Engineer: The target is a NIPSNAP domain-containing protein from Flavobacteriaceae: MMKKTILIAVLLSFYMGISQSSTHVSMIDYVQVLNKNKAEALFYYQNNWEQLRIQAIEKGYIVSYQLLETKPTPETPYTFMLITTYKNKAQYEASEKNFRKLIDAGDGLKLLNEKKPNDFRKIIIHQDNVKHWD

The starting design is a 78-residue minibinder: MDEEELFEAVDEFYYLYFFDEQSFVKSFKKGMKELSPEDAEAVEAALKELLESDFDYRKAGKKGVKKFVKEYLKRRGQ

Predicted starting complex, target first:
């Protein structure tokens, strides 16, 4: 009785995790580095974009984030991928208000040098309402 | 769209573009769909000019955007 009950509970937990579609939704942006300014772009994302997402997780505004790097090619000329994942559509729709609060509460944009964001980065592909099947 | 309305829109979008481009892309896409075609065109044109300039939000802030919009409209006879 007890051993079979424990086994069934473990299997049900595993089964539910695999078979259940997620309510999570992501926003994915692909960033082209401009004018060979990768150092400026990386510093910008790590010290601003990522810090906002760390705070957003702490406040329950998002579930997770990923700052990813790939090798650009002529066919796929982006270097960074910015992924923000929300727990559901309602959290996703509140994003603009919530992130405005985080930016307003902060102490300003952090930059590596005198170059401005439009000198070193551009989002070239945007995917919203990205569904999760995990 | 009057001067105050244009200022508020341009400030909001430029602020996001400057600080968090991912939030800007989402907010701008939604905002352009909600505006009339005429208003959306006005916002996009003013924002484009600001983005292409040497404007520095860290120095000029919201007051700088308001001044830009006022001068922008004056140049266009509006």
């Amino acid at each position: 009785m007890m051993k079979k009950t424990i086994l069934i509970a473990v299997l049900l937990s595993f089964y539910m995790g695999i078979s259940q579609s997620s309510t999570h939704v992501s926003m994915i942006d692909y960033v082209q580095v401009l004018n060979k300014n990768k150092a400026e772009a990386l510093f910008y994302y790590q010290n601003n974009w990522e810090q906002l997402r760390i705070q957003a997780i702490e406040k329950g505004y998002i579930v997770s984030y990923q700052l990813l790097e790939t090798k650009p090619t002529p066919e796929t000329p982006y270097t960074f991928m910015l992924i923000t994942t929300y727990k559901n559509k309602a959290q996703y729709e509140a994003s603009e208000k919530n992130f405005r609060k985080l930016i307003d509460a902060g102490d300003g944009l952090k930059l590596l040098n005198e170059k401005k964001p439009n000198d070193f980065r551009k989002i070239i592909i945007h995917q919203d309402n990205v569904k999760h099947w995990d | 769209m009057d001067e105050e309305e244009l200022f508020e829109a341009v400030d909001e979008f430029y602020y996001l573009y400057f600080f968090d481009e991912q939030s800007f892309v989402k907010s701008f896409k939604k905002g352009m769909k909600e505006l009339s075609p005429e208003d959306a065109e006005a916002v996009e044109a003013a924002l484009k000019e600001l983005l292409e300039s040497d404007f520095d939000y860290r120095k000029a802030g919201k007051k700088g955007v308001k001044k830009f919009v006022k001068e922008y409209l004056k140049r266009r006879g509006q």

Where does it sit?

Analyst: Every structure and outcome here is a computational prediction, not an assay result. The binder's first helix lies against the target's Tyr44, Arg100, Ile103, Leu109 and Arg121. Its second helix meets the target's Met27, Trp49, Arg53, Tyr92, Glu96, Ile123 and His126. Its third helix and the following loop reach the target's Lys116 and Asn118.

Engineer: With that design as the template, what do E12L and Q22E do?

Analyst: Binder Glu12 forms a salt bridge with target Arg100, while binder Gln22 hydrogen-bonds to the target's Asp29, Trp49, Arg53, Thr84 and Leu82 backbone. The mutant ranks far lower. Leucine loses the bridge, and glutamate pairs with target Arg53 but gives up much of the network, probably because it cannot donate hydrogen bonds as glutamine does. Either edit could be responsible.

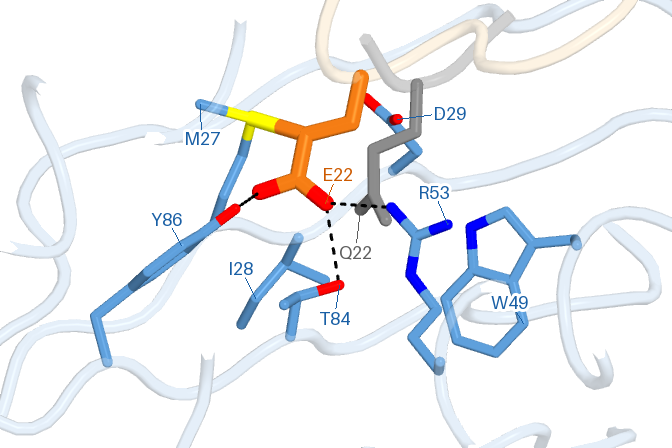
Q22E near target Asp29, Trp49, Arg53 and Thr84, with the old side chain gray, the new one orange and target residues blue. The close-ups each come from a single predicted structure, whose polar contacts are dashed; only those that persist from model to model count as bonds in the text.

Engineer: What about F18Y with K29P?

Analyst: Binder Phe18 rests against target Leu109 and Pro117, its backbone bonded to target Tyr44, and binder Lys29 pairs with target Asp128. The ranking is about level, so the template stays. Tyrosine preserves its predecessor's contacts, while proline drops the salt bridge, which seems dispensable.

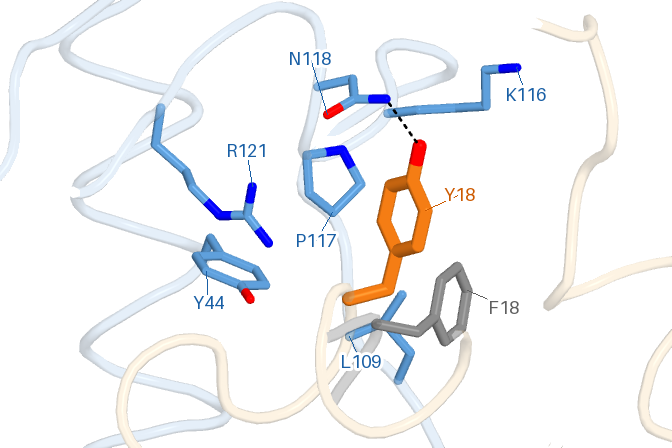
F18Y beside target Tyr44, Leu109 and Pro117.

Engineer: And F18E with F19Q?

Analyst: Both first-helix rings touch target Leu109, and binder Phe19 also covers target Ile103 and Gly108. This is a predicted gain and becomes the template. Glutamate retains target Tyr44 and Pro117, glutamine retains target Ile103 and Leu109, and binder Lys30 now pairs with target Glu96. The patch apparently does not require aromatic rings, though neither edit can be credited alone.

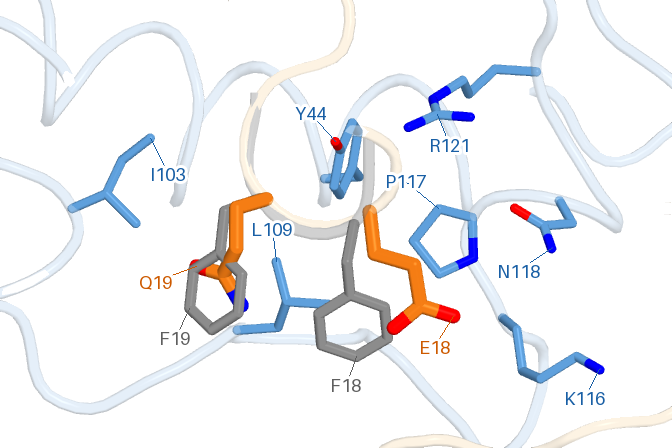
F18E and F19Q among target Tyr44, Ile103, Leu109 and Pro117.

Engineer: How do K30R and F55H fare?

Analyst: Binder Lys30 has that bridge to target Glu96, and binder Phe55, in the loop, bonds through its backbone to target Lys116. Predicted binding is essentially unchanged, and neither edit is kept. Arginine preserves the charge and the bridge. Histidine makes no lasting contact, perhaps offset by a new pairing of binder Arg58 with target Asp119.

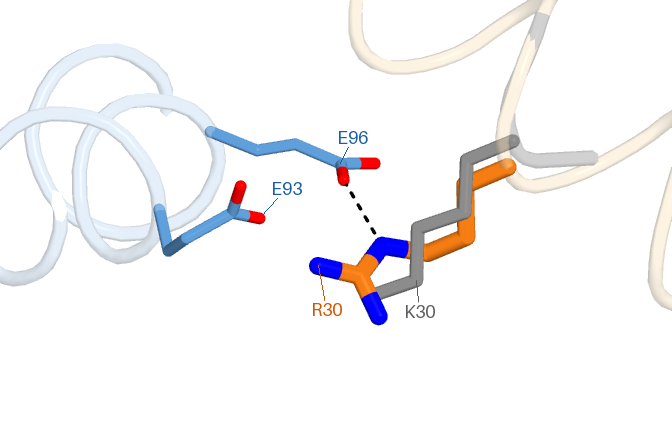
K30R near target Glu93 and Glu96.

Engineer: What happens with E21K and K29Y?

Analyst: Binder Glu21, in the second helix, pairs with target Arg121 and bonds to the target's Ile123 backbone; binder Lys29 pairs with target Asp128. The predicted loss is large. The new lysine only touches target Ile123, and tyrosine finds no steady partner. Since the bridge from binder position 29 seemed dispensable, positive charge near target Arg121 is the likelier problem.

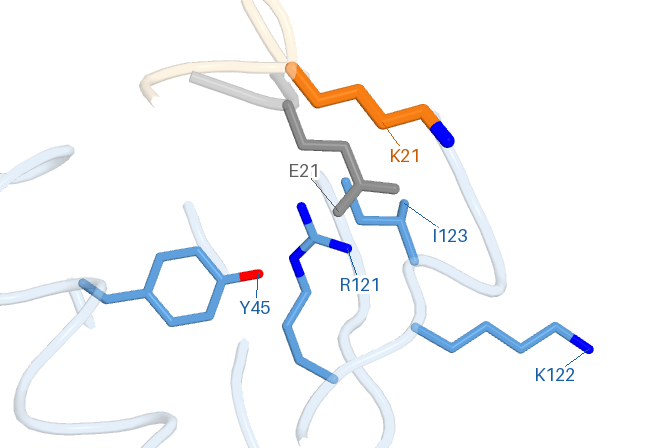
E21K beside target Tyr45, Arg121 and Ile123.

Engineer: Suppose the edits are K29R and K30I.

Analyst: These lysines bridge to target Asp128 and Glu96, respectively. The mutant ranks about the same, leaving the template in place. Arginine keeps its bridge and adds a hydrogen bond to target His126, while isoleucine only grazes target Glu96. The effects may cancel, or both may be small.

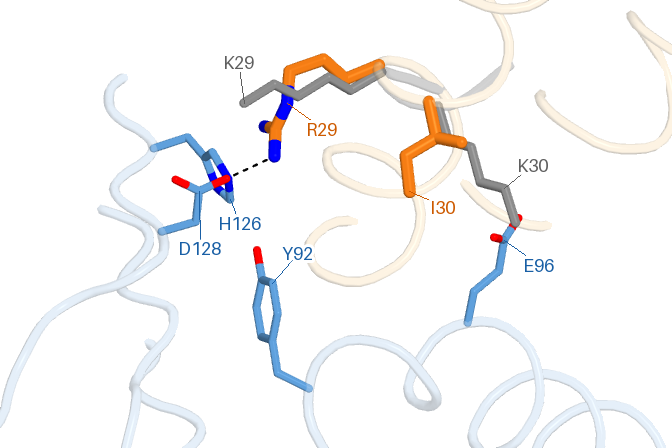
K29R and K30I with target Glu96, His126 and Asp128.

Engineer: What of Q19E with F55H?

Analyst: Binder Gln19 lies against target Ile103 and Leu109, and binder Phe55 has its backbone bond to target Lys116. This mutant is expected to be a weaker binder. Glutamate adds a hydrogen bond to the target's Leu109 backbone, while histidine loses the loop's bond. F55H was tolerated alongside K30R, so the cost may come from placing a charge against hydrophobic side chains.

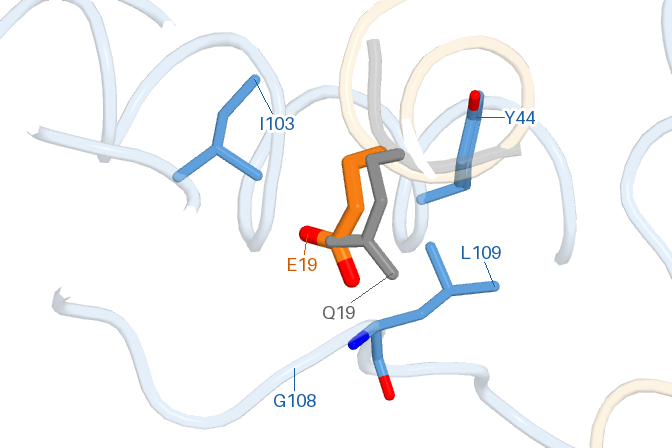
Q19E against target Ile103, Gly108 and Leu109.

Engineer: And E12D with R58L?

Analyst: Binder Glu12 pairs with target Arg100, and binder Arg58 leans from the loop onto target Leu111. There is no clear predicted change, so the template stands. Leucine scarcely reaches its partner, but aspartate keeps the salt bridge, suggesting that either acid can serve.

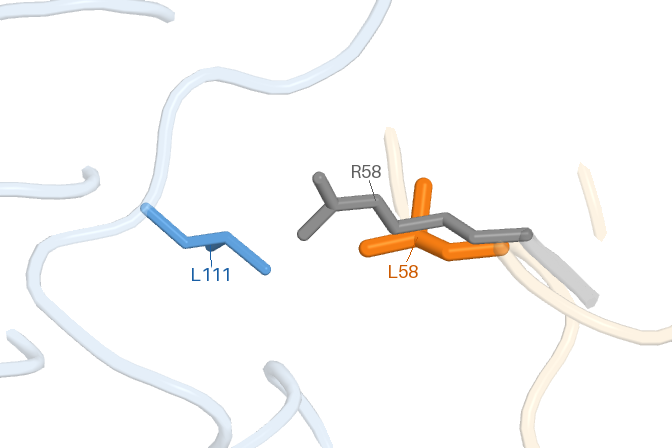
R58L beside target Leu111.

Engineer: What do Q19P and S53P do?

Analyst: Binder Gln19 contacts target Ile103 and Leu109, while binder Ser53, in the loop, brushes target Lys116. The mutant ranks far lower. No reliable bound arrangement emerges, so its contacts cannot be read. Proline restricts the backbone and lacks an amide hydrogen, so it may distort the first helix, the loop or both.

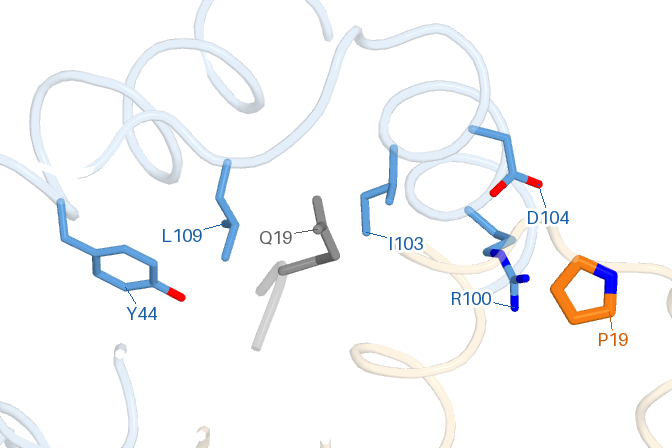
Q19P laid onto the template's pose, near target Tyr44, Ile103 and Leu109.

Engineer: How about L16K and E18Y?

Analyst: Binder Leu16, in the first helix, grazes target Ile103, and binder Glu18 meets target Tyr44 and Pro117. The result is a large predicted loss. Tyrosine keeps those contacts and adds target Leu109, but lysine lands beside target Arg100. Repulsion between those positive charges is plausible, especially as tyrosine was tolerated earlier.

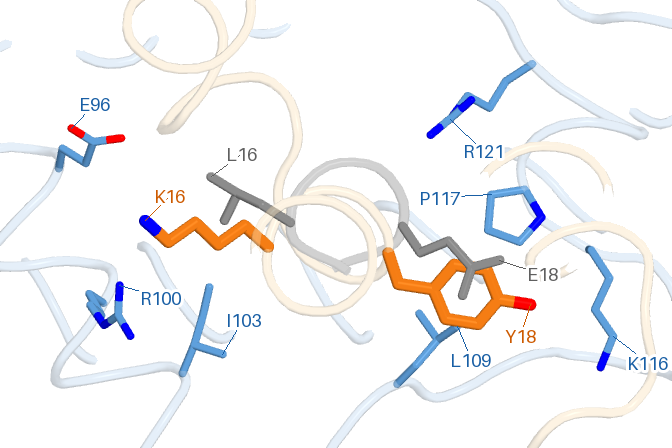
L16K and E18Y with target Arg100, Ile103, Leu109 and Pro117.

Engineer: And E18F with F55Q?

Analyst: Binder Glu18 and Phe55 bond through their backbones to target Tyr44 and Lys116, respectively. This one ranks lower. Phenylalanine matches glutamate's contacts, but glutamine has no stable partner, and binder Tyr17 loses its backbone bond to target Arg121. A shifted fit may explain it, with neither edit isolated.

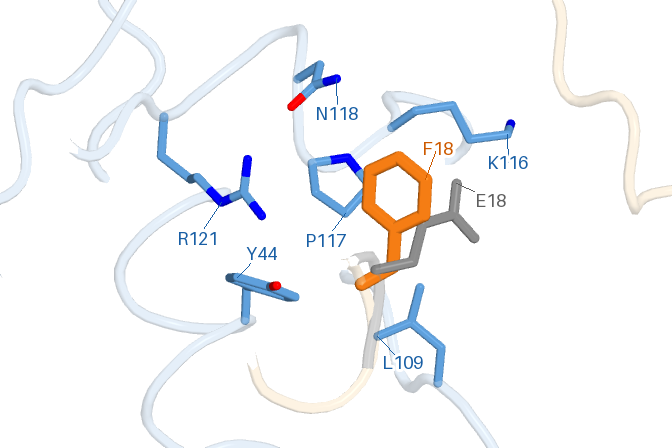
E18F near target Tyr44, Pro117 and Arg121.

Engineer: What comes of E21D and K26Q?

Analyst: Binder Glu21 engages target Arg121 and Ile123, and binder Lys26, also in the second helix, lies along target Met27 and Tyr92. The mutant is expected to be a much weaker binder. Its placement is too uncertain to assign contacts. Shorter reach at either position, or losing lysine's charge, could contribute.

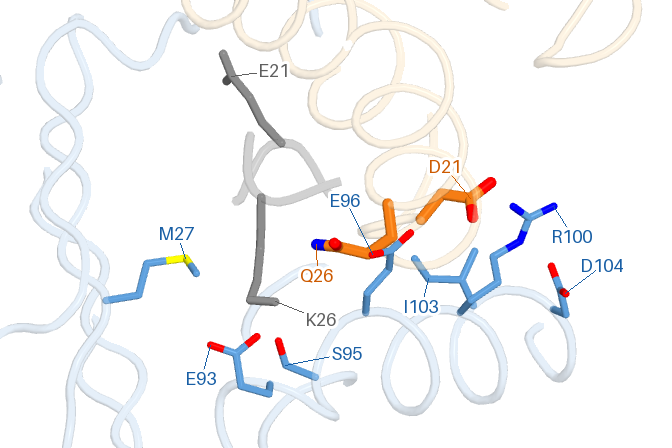
E21D and K26Q laid onto the template's pose, with target Met27, Ser95 and Glu96.

Engineer: What about E18T and F55I?

Analyst: Binder Glu18 touches target Tyr44 and Pro117, and binder Phe55 holds target Lys116. The pair gives a predicted loss. Threonine keeps the backbone bond but loses target Pro117, and isoleucine only skims target Lys116. Both side chains branch close to the backbone, which may fit these positions less well.

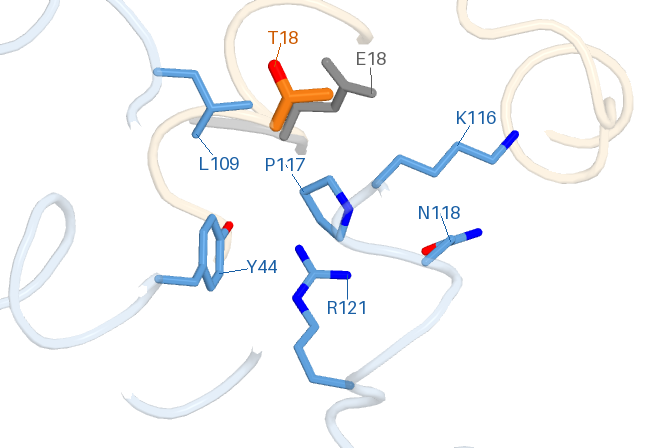
E18T beside target Tyr44 and Pro117.

Engineer: And K30R with L51K?

Analyst: Binder Lys30 pairs with target Glu96, and binder Leu51, in the third helix, lightly touches target Asn118. The mutant ranks lower. The new lysine rests against that asparagine, but arginine makes no bridge this time, and binder Tyr17, Gln22 and Lys26 lose contacts. As K30R was tolerated before, replacing leucine may be what unsettles the fit.

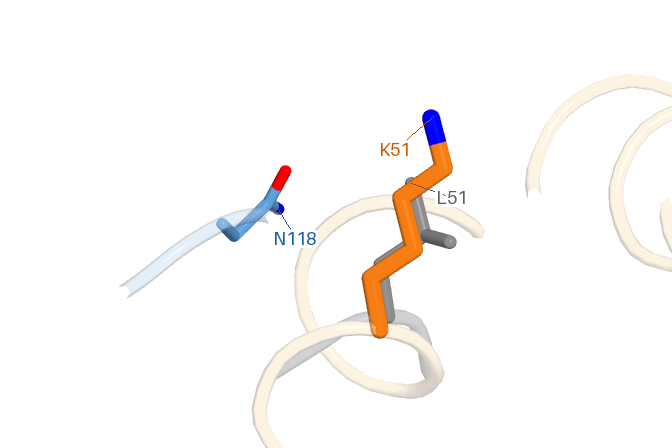
L51K near target Asn118, with the old binder laid onto the new pose.

Engineer: How do S23T and S27A fare?

Analyst: Both sit in the second helix, where binder Ser23 just reaches target Arg53 and Phe99, and binder Ser27 hydrogen-bonds to target Glu96. The mutant is expected to be a stronger binder and becomes the template. Threonine nestles against target Glu96, Phe99 and Ile103, while alanine touches target Glu96 without the hydrogen bond. Threonine's extra methyl may fill space, and alanine may steady the helix.

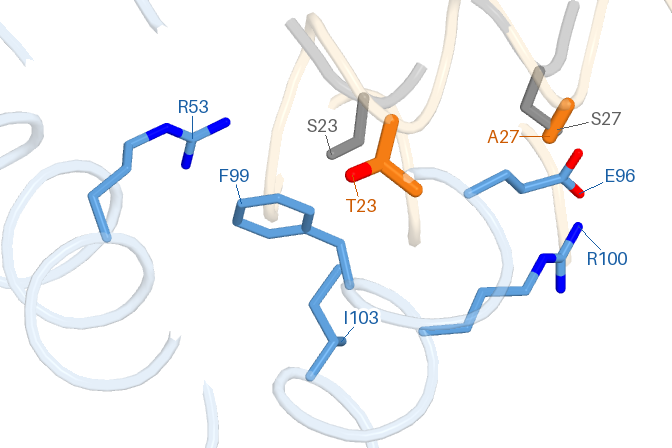
S23T and S27A among target Glu96, Phe99 and Ile103.

Engineer: What happens with K26M and L51Q?

Analyst: Binder Lys26 lies along target Met27 and hydrogen-bonds to target Ser95 and the target's Tyr92 backbone. Binder Leu51 now bonds through its backbone to target Asn118. A large predicted loss follows. Methionine fits the same surface without lysine's hydrogen bonds, and glutamine loses steady contact. The missing amino group may matter, but so may the missing leucine.

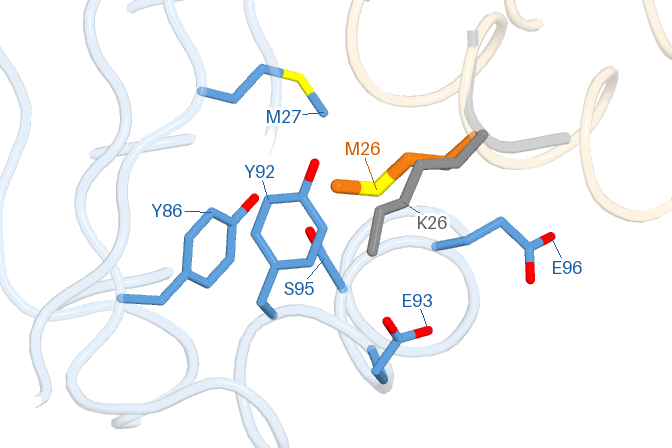
K26M against target Met27, Tyr92, Ser95 and Glu96.

Engineer: And E21A with V25F?

Analyst: Binder Glu21 pairs with target Arg121 and hydrogen-bonds to target Tyr45, while binder Val25, a helical turn away, touches target His126. The mutant ranks higher and becomes the template. Alanine gives up those polar bonds, but phenylalanine spans target Ile123 and His126, and binder Tyr17 also reaches that isoleucine. Broader hydrophobic contact may outweigh the salt bridge, although the edits' contributions cannot be separated.

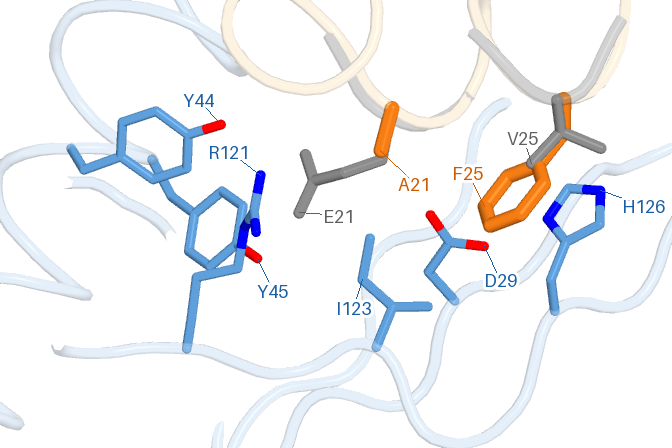
E21A and V25F with target Tyr45, Arg121, Ile123 and His126.

Engineer: Which design is best overall?

Analyst: The one carrying F18E, F19Q, E21A, S23T, V25F and S27A, which ranks far higher than the start and has a confidently predicted interface: MDEEELFEAVDEFYYLYEQDAQTFFKAFKKGMKELSPEDAEAVEAALKELLESDFDYRKAGKKGVKKFVKEYLKRRGQ

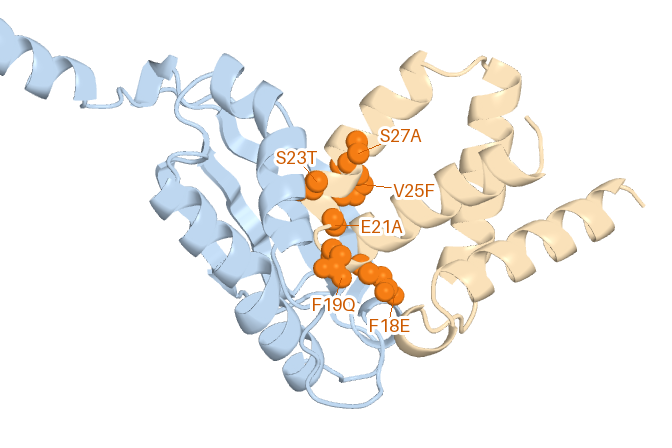
The whole final complex, with the target pale blue, the binder pale orange and side chains that differ from the start as orange spheres.

Engineer: What does this target want from a binder?

Analyst: The predictions favor a second helix that combines hydrogen bonding with close packing. Binder Gln22 offers an amide to target Trp49, Arg53 and Thr84, and binder Lys26 offers a long, amine-tipped chain to target Met27 and Tyr92. Around them, the favored binder has small residues at 21 and 27, threonine at 23 facing target Phe99, and an aromatic ring at 25 over target Ile123 and His126.

Elsewhere, the predictions favor binder acids at 12 and 20, facing target Arg100 and Arg53, along with binder Glu18 and neutral Gln19, and backbone bonds from binder Tyr17 and Leu51. The salt bridges from binder positions 29 and 30 look more negotiable.

They disfavor lysine at binder positions 16 and 21, near the target's arginines, as well as acids at 19 and 22, prolines at 19 and 53, and polar replacements at 51. Because every mutant carries paired edits, each single-position preference remains an inference.